# Antibody variants against a Klebsiella winged helix-turn-helix protein

The binder covers a surface of several helices and a connecting loop on a winged helix-turn-helix domain-containing protein from Klebsiella. The binder is an antibody Fv with a heavy chain (HC) and a light chain (LC).

Target sequence: SIKNNWLSNFTLYKFDAIIKRANLNREEYTMSVPTYDNFIEPVLRVLQQSPTGVAAKEVYEGAANLLHLDDSQRNELIPSGQPVYKNRAGWAHDRLKRAGLSQSLSRGKWCLTEAGFNWLKQHPFPLSKAQVDHLAFDFINVRLTTPTDAVVLDDDGASNHADDLPPPIRLRTG

Starting design: VH: QVQLQESGPGLVKPSQTLSLTCSFSGFSLSESLVRVGWIRQPSGKGLEWLAHISWIGEKAYNPSLKSRLTISKDTSKNQVSLKITSVTAADTAVYFCAHVSNLHPSRSYWGQGTLVTVSS VL: DIQMTQSTSSLSASVGDRVTITCRASQSIIYYLNWYQQKPGKAVKLLIYYADNLQSGVPSRFSGSGSGTDYTLTISSLQQEDFATYFCQQNFYDPFTFGQGTKLEIK

Here is the predicted structure of the unmutated complex.
């Protein structure tokens, strides 16, 4: 019991993710990047670790590491030439902004909102499938209404990989 | 199991450079979102954070001391080192290294500490 | 730098007592507050993280509460092994900072 209690949430998440893939006989040989809903929890974990804000590029790399993406997956590109994993992390963040849990403090700098901190306090990791699906899919039609919500300017910014409204984009004039 | 062990000189003369090494097992700095840091405690006083270094090599230093501190890592040896230049008696303390993770705070493990005395 | 203040530096209590130790941050740290226990000759031990989450292997008589700037550590029924120094620590802002400590002594 003591050993079980010493496994951190990160260790339990990593172990759980590995077990889920192995249970389907889908080891790390899966050739495709997971869909953006699978990036919801990894993005939240990186944002929680950096509560005063973090560069989007750091979130992409942290999420890729938490998902154990290999070199082939990291090099897979969408038609525009952006790596798929960066695109999918961006869509996860877009959904988190629409859910009110995250925000862009400035171009390419992401941070949880106060609602985001409170939500995570009430919903400890690992998140259930229902919780992930809720965040990923139930806020797609919510308009971004704060002054910074419409500004996602990043060479690695999100575009929809499958289906939905693209994230709002506003170029900064400088 | 996660274990950290500090090693240092025990005694250092004033104006010299204090060098400390943290050797650890049960985790690697190549693991995502892991940080290893240094904390010190002068006799009868509180804990003072000195520095930490992350899995991607990002460093953070206590601003009041940063001109004298250098933190580095050797991921292949599972080691993190701290240097403090121009030491004085005020640097006499027990020095701890710790595994620090904001993502998984329940994985905060500390070494036993090593006493360093600055004296002629 | 965020100052963490433990207003009581020393506290005397008897086995069986309920003990409360307080910690105040100079500005909001949301709930990014840890409690540590330190005994002479032993490694520093994490008790509570994120203000109120009990670390694995820590007895249930320990609990934490608070948010924003004001935090408490409570020991519901003090045991002989609980006489130690207790530190709070914030990990919201760099640099991470510690309270001065509260030494819990036998009355």
């Amino acid at each position: 019991s003591i050993k079980n209690n010493w496994l951190s949430n990160f260790t339990l998440y990593k172990f759980d993710a590995i077990i889920k893939r192995a249970n389907l006989n889908r080891e790390e040989y899966t050739m495709s990047v997971p869909t953006y809903d699978n990036f919801i929890e990894p993005v939240l974990r990186v944002l929680q670790q950096s509560p005063t804000g973090v560069a989007a590029k750091e979130v992409y790399e942290g999420a890729a590491n938490l998902l154990h993406l290999d070199d082939s997956q990291r090099n897979e590109l969408i038609p525009s030439g952006q790596p798929v994993y960066k695109n999918r992390a961006g869509w996860a963040h877009d959904r988190l902004k629409r859910a009110g849990l995250s925000q862009s403090l400035s171009r390419g700098k992401w941070c949880l909102t106060e609602a985001g901190f409170n939500w995570l306090k009430q919903h400890p990791f690992p998140l259930s499938k229902a919780q992930v699906d809720h965040l990923a899919f139930d806020f797609i039609n919510v308009r971004l209404t704060t002054p910074t919500d419409a500004v996602v300017l990043d060479d690695d910014g999100a575009s929809n990989h499958a289906d939905d409204l693209p994230p709002p984009i506003r170029l900064r004039t400088g | 199991q996660v274990q950290l062990q500090e090693s240092g000189p025990g005694l250092v003369k004033p104006s010299q450079t204090l060098s400390l090494t943290c050797s650890f097992s049960g985790f690697s700095l190549s693991e995502s979102l892991v940080r290893v840091g240094w904390i010190r405690q002068p006799s009868g006083k509180g804990l003072e954070w000195l520095a930490h270094i992350s899995w991607i090599g990002e460093k953070a230093y206590n601003p009041s001391l940063k001109s004298r501190l250098t933190i580095s890592k050797d991921t292949s040896k599972n080691q993190v080192s701290l240097k403090i230049t121009s030491v004085t008696a005020a640097d006499t303390a027990v020095y701890f290294c710790a595994h620090v993770s904001n993502l998984h705070p329940s994985r905060s493990y500390w070494g036993q500490g090593t006493l360093v005395t600055v004296s002629s | 730098d965020i100052q963490m203040t433990q207003s009581t530096s020393s506290l005397s209590a008897s086995v069986g007592d309920r003990v409360t130790i307080t910690c105040r941050a100079s500005q909001s740290i949301i709930y990014y507050l840890n409690w540590y226990q330190q005994k002479p000759g032993k490694a520093v031990k994490l008790l509570i993280y994120y203000a109120d989450n009990l670390q694995s292997g820590v007895p249930s008589r320990f609990s934490g509460s608070g948010s924003g700037t004001d935090y408490t550590l409570t020991i519901s029924s003090l045991q002989q092994e609980d006489f130690a120094t207790y530190f709070c620590q914030q990990n919201f802002y760099d640099p991470f900072t510690f309270g001065q400590g509260t030494k819990l002594e036998i009355k």

Numbering is sequential along each chain, and residues without an HC or LC label belong to the target. All structures and binding changes are computed predictions, unconfirmed by measurement.

## Round 1

Problem: HC Asn102, in CDR-H3, rests against target Gln49 and hydrogen-bonds to its backbone. Should HC Asn102Gly be considered a downgrade from the starting design?

Solution: No, it is a predicted upgrade and becomes the running best. Glycine only grazes Gln49, and the binder shifts. LC Tyr31 trades Phe117 for a hydrogen bond to Asn118, while LC Tyr50 and LC Asn53 gain contacts with Lys121. Removing the side chain may let the light chain settle more favorably.

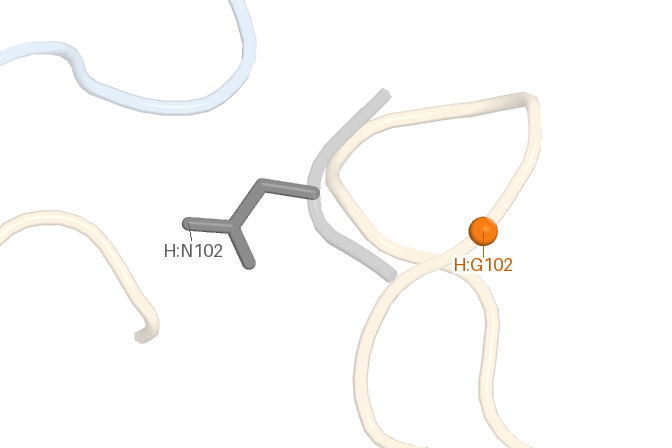
HC Asn102Gly is overlaid on the new pose, old side chain gray and new residue orange, with no target residue (blue in close-ups) near enough to draw. The close-ups each come from a single predicted structure, whose polar contacts are dashed; the text goes by what most predictions agree on, which may be fewer bonds.

## Round 2

Problem: HC Leu103 touches target Ser8 and Leu12. LC Tyr32, in CDR-L1, lies against Gln48, Pro51 and Phe117 and hydrogen-bonds to the Gln48 backbone. Is predicted binding lower or higher after HC Leu103Met with LC Tyr32Phe?

Solution: Much lower. Methionine moves to Leu66, its backbone bonding to Arg45, while phenylalanine keeps only Pro51 and Phe117. The missing hydroxyl may contribute, but this round cannot separate the replacements.

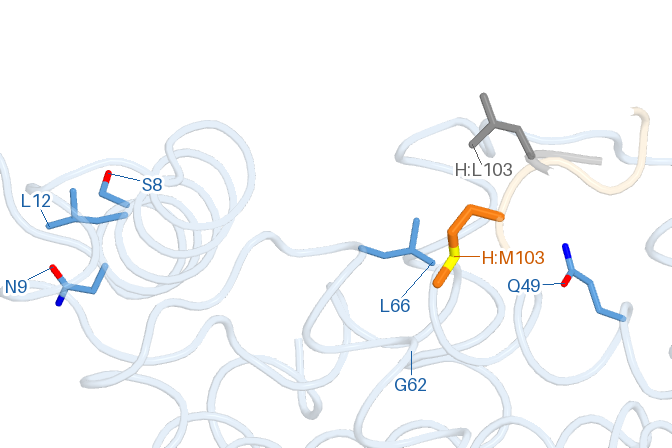
HC Leu103Met is shown with target residues including Ser8, Leu12 and Leu66.

## Round 3

Problem: HC Leu33, in CDR-H1, sits against target Arg45, Val46 and Gln49. Does the HC Leu33Val variant bind less well than the running best?

Solution: No, it is predicted to bind about as well, and leucine stays. In a shifted pose, valine meets Val46, Gly62 and Leu66. This partly nonpolar patch seems to accept either aliphatic side chain.

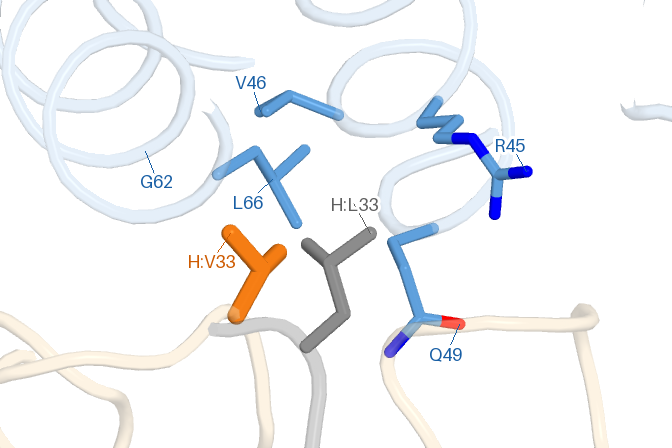
HC Leu33Val is shown with target Arg45, Val46, Gln49, Gly62 and Leu66.

## Round 4

Problem: HC Glu58 lies near the similarly charged target Glu58. LC Tyr31 hydrogen-bonds to Asn118 and leans on Lys121. Might HC Glu58Met with LC Tyr31Ser be expected to bind more poorly?

Solution: Yes, far poorer binding is expected. No reliable pose emerges, so contacts cannot explain the result. Losing the tyrosine might outweigh any relief of charge repulsion, but neither replacement is isolated.

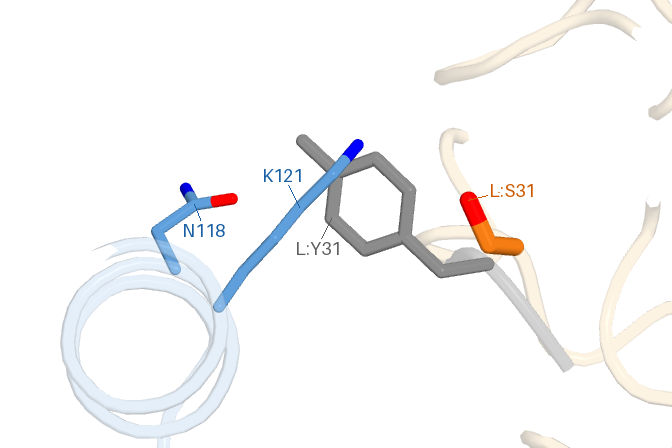
LC Tyr31Ser is shown with target Asn118 and Lys121.

## Round 5

Problem: LC Tyr32 bonds to the target's Gln48 backbone and covers Pro51 and Phe117. In what direction, if any, would LC Tyr32Met move predicted binding?

Solution: Sharply downward. Methionine retains only Phe117, and the shifted binder also loses hydrogen bonds from LC Tyr31 to Asn118 and LC Tyr50 to Gln48. A flexible chain probably cannot replace both a flat ring and its hydroxyl.

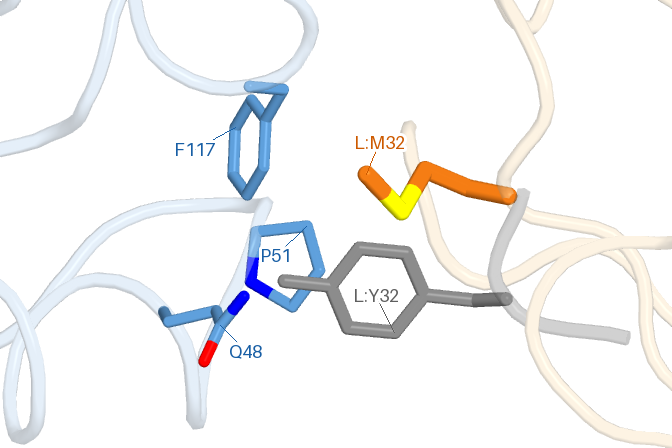
LC Tyr32Met is shown with target Gln48, Pro51 and Phe117.

## Round 6

Problem: The same tyrosine spans target Gln48, Pro51 and Phe117. Would LC Tyr32Leu help or hurt the interaction?

Solution: It is predicted to hurt. Leucine loses Gln48 but holds Pro51 and Phe117, and a shift brings HC Trp55 onto target Glu58. Keeping Pro51 may explain why leucine costs less than methionine.

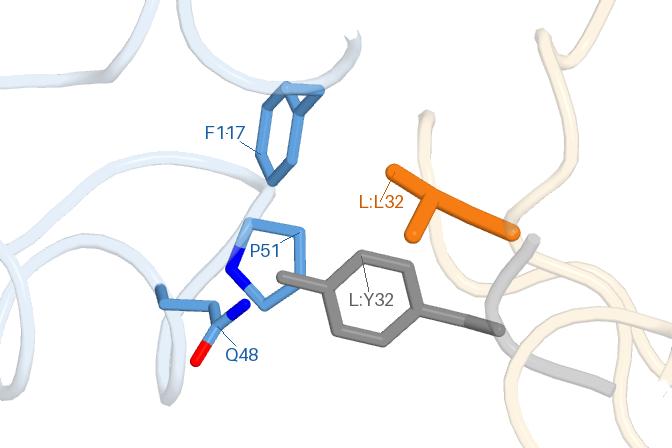
LC Tyr32Leu is shown with target Gln48, Pro51 and Phe117.

## Round 7

Problem: HC His104 hydrogen-bonds through its backbone to target Gln49, and LC Asn91 just brushes Pro51. Should HC His104Ser with LC Asn91Phe be considered a downgrade?

Solution: No, the prediction is essentially a lateral move, and the running best stands. Neither new residue makes lasting contact, and LC Tyr31 slides from Asn118 back to Phe117. Both side chains may matter little, unless their effects cancel.

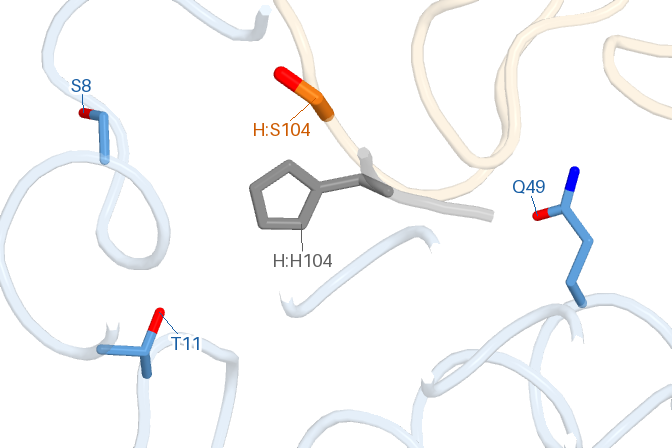
HC His104Ser is shown with target Ser8, Thr11 and Gln49.

## Round 8

Problem: HC Ser32, in CDR-H1, touches target Leu66, and LC Tyr93, in CDR-L3, touches Thr52. Is predicted binding lower or higher after HC Ser32Ala with LC Tyr93Asp?

Solution: Higher, and both replacements join the running best. Alanine nestles against Asn65 and Leu66, and its backbone and that of HC Ser30 hydrogen-bond to Asn65. Aspartate still meets Thr52. A small nonpolar residue may seat the loop better on this helix, though the credit belongs to the pair.

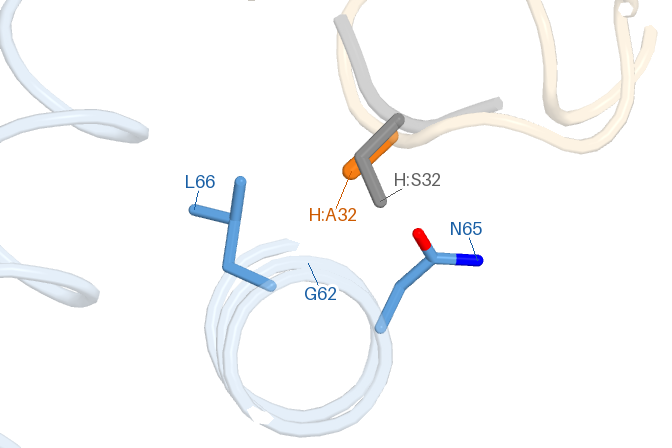
HC Ser32Ala is shown with target Gly62, Asn65 and Leu66.

## Round 9

Problem: HC Leu33 contacts target Arg45, Val46 and Gln49. Does the HC Leu33Asp variant bind less well than the running best?

Solution: Yes, it is predicted to bind far less well. The pose changes, aspartate ends up against Ile2, and the loop's backbone bonds to Asn65 disappear. A patch that accepts leucine or valine probably resists burying a charge.

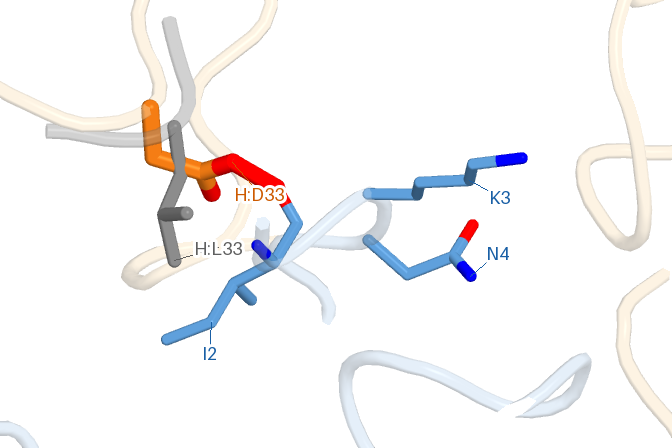
HC Leu33Asp is overlaid on the new pose beside target Ile2, Lys3 and Asn4.

## Round 10

Problem: LC Ala51, in CDR-L2, scarcely reaches target Lys121, and LC Asp93 rests on Thr52. Might LC Ala51Tyr with LC Asp93Ser be expected to bind more poorly?

Solution: Yes, much poorer binding is expected. Tyrosine lies along Lys121 and hydrogen-bonds to it, but serine nearly loses Thr52, and HC Ser30 and HC Ala32 release Asn65. These losses may outweigh the new bond, and either replacement could be responsible.

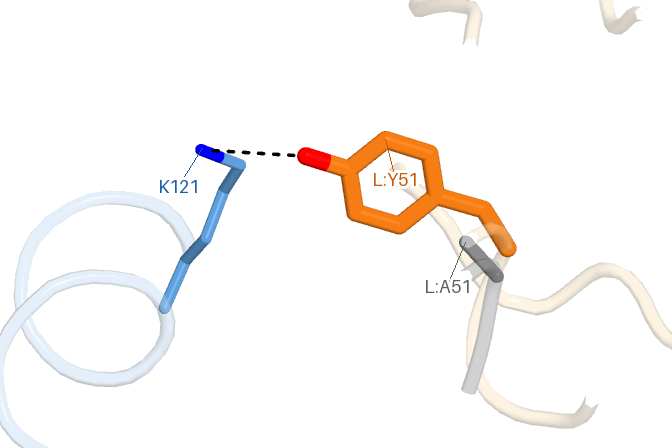
LC Ala51Tyr is shown with target Lys121.

## Round 11

Problem: LC Tyr32 bonds to the target's Gln48 backbone and touches Pro51 and Phe117. In what direction, if any, would LC Tyr32Phe alone move predicted binding?

Solution: Downward. The ring touches all three residues and contacts elsewhere hold, but the hydrogen bond is gone. Since only the hydroxyl is removed, that bond very likely matters in itself.

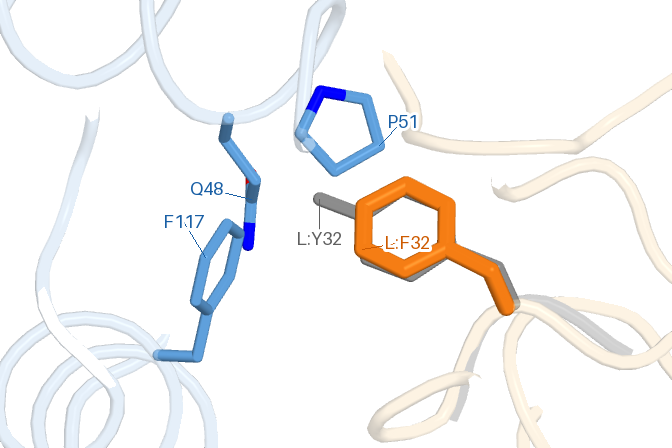
LC Tyr32Phe is shown with target Gln48, Pro51 and Phe117.

## Round 12

Problem: LC Ile30 leans on target Phe117, while LC Asp94 has no persistent target contact. Would LC Ile30Val with LC Asp94Tyr help or hurt?

Solution: The pair is predicted to help and is carried forward. Valine keeps Phe117, tyrosine finds no stable partner, and LC Phe92 regains a Phe117 contact lost in round 8. Nonpolar packing around that ring may improve, but the contacts do not reveal which replacement matters.

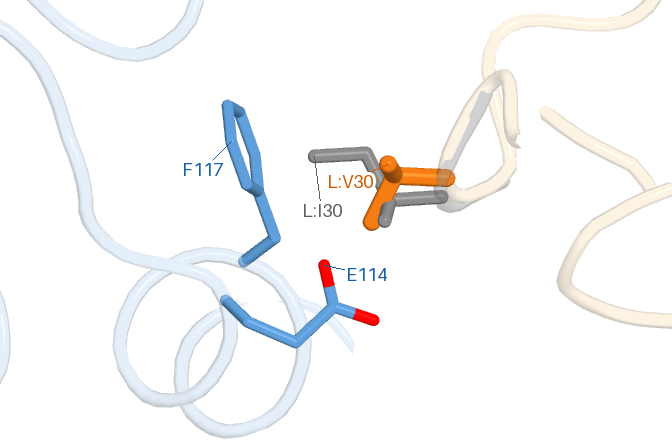
LC Ile30Val is overlaid on the new pose beside target Glu114 and Phe117.

## Round 13

Problem: LC Tyr31 lies against target Asn118 and Lys121, hydrogen-bonding to the former. Should LC Tyr31Ile be considered a downgrade?

Solution: Yes, a large predicted downgrade. Isoleucine only skims Lys121, and in the shifted pose LC Tyr50 loses its hydrogen bonds to Gln48 and Lys121. A shorter, branched side chain apparently lacks the reach and polar tip this helix favors.

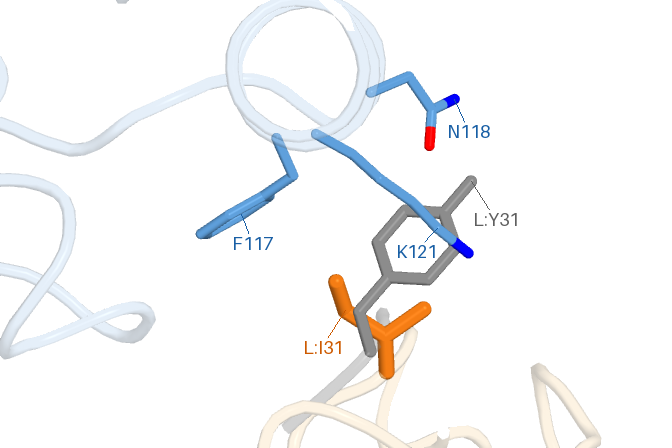
LC Tyr31Ile is shown with target Phe117, Asn118 and Lys121.

## Round 14

Problem: HC Pro105, in CDR-H3, rests against target Gln48. Is predicted binding lower or higher after HC Pro105His?

Solution: Lower. Histidine keeps Gln48, and the shifted heavy chain gains contacts with Gln49, but LC Tyr31 loses its Asn118 bond and LC Phe92 leaves Phe117. Proline's rigidity may help position both chains.

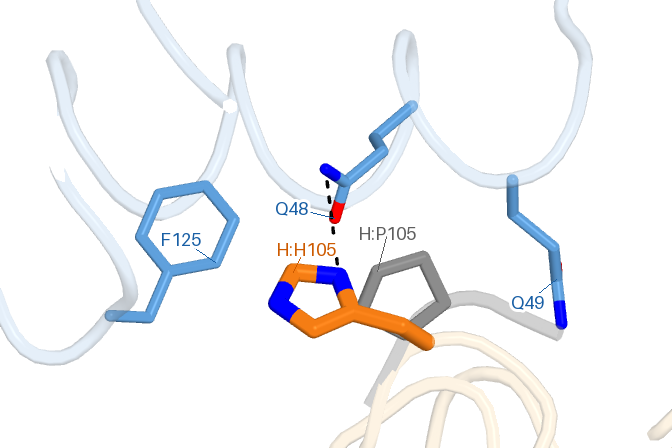
HC Pro105His is shown with target Gln48, Gln49 and Phe125.

## Round 15

Problem: HC Pro105 touches target Gln48 in the running best. Does the HC Pro105Ile variant bind less well?

Solution: Yes, weaker binding is predicted. Isoleucine also meets Gln48, with the same gains and losses elsewhere as histidine. Two dissimilar side chains faring alike suggests that proline's backbone constraint is what counts.

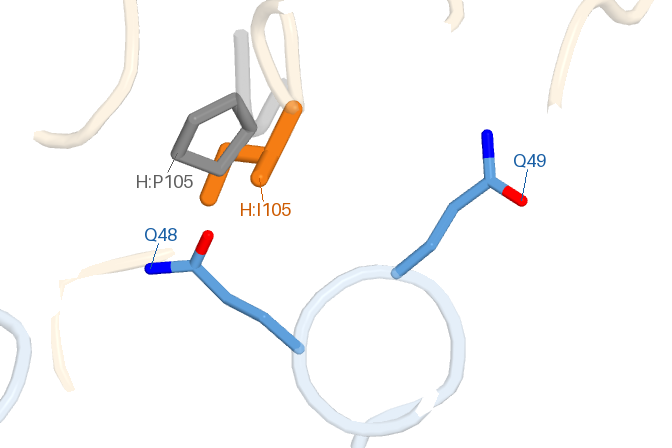
HC Pro105Ile is shown with target Gln48 and Gln49.

## What this target wants

The overall best comes from round 12 and is predicted to bind far better than the start. It carries HC Ser32Ala, HC Asn102Gly, LC Ile30Val, LC Tyr93Asp and LC Asp94Tyr.

Final design: VH: QVQLQESGPGLVKPSQTLSLTCSFSGFSLSEALVRVGWIRQPSGKGLEWLAHISWIGEKAYNPSLKSRLTISKDTSKNQVSLKITSVTAADTAVYFCAHVSGLHPSRSYWGQGTLVTVSS VL: DIQMTQSTSSLSASVGDRVTITCRASQSIVYYLNWYQQKPGKAVKLLIYYADNLQSGVPSRFSGSGSGTDYTLTISSLQQEDFATYFCQQNFDYPFTFGQGTKLEIK

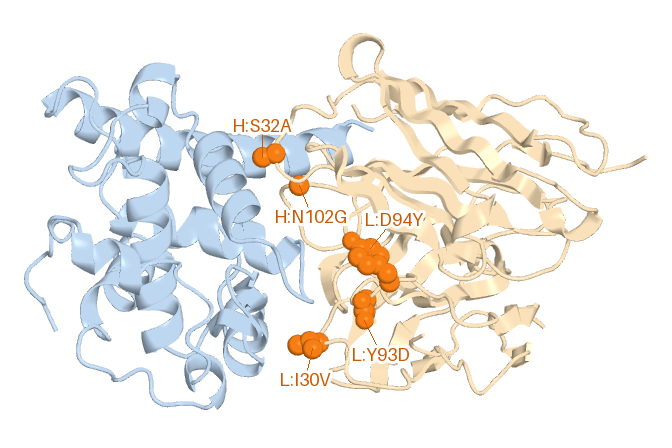
The final complex shows the target in pale blue and the binder in pale orange, with orange spheres marking side chains that differ from the start.

The predictions favor tyrosines that both pack and hydrogen-bond: LC Tyr32 at Gln48, Pro51 and Phe117, and LC Tyr31 at Asn118 and Lys121. Around them, LC Val30 and LC Phe92 cover Phe117, LC Tyr50 bonds to Gln48 and Lys121, and LC Asp52 forms a salt bridge with Lys121, though none of these four is tested alone.

On the heavy chain, they favor an aliphatic residue at HC 33 near Val46, glycine at HC 102 and proline at HC 105. HC Ala32, facing Asn65 and Leu66, is favored together with LC Asp93. The predictions argue against aspartate at HC 33, against replacing the proline, and against giving up either CDR-L1 tyrosine, even just the hydroxyl of LC Tyr32.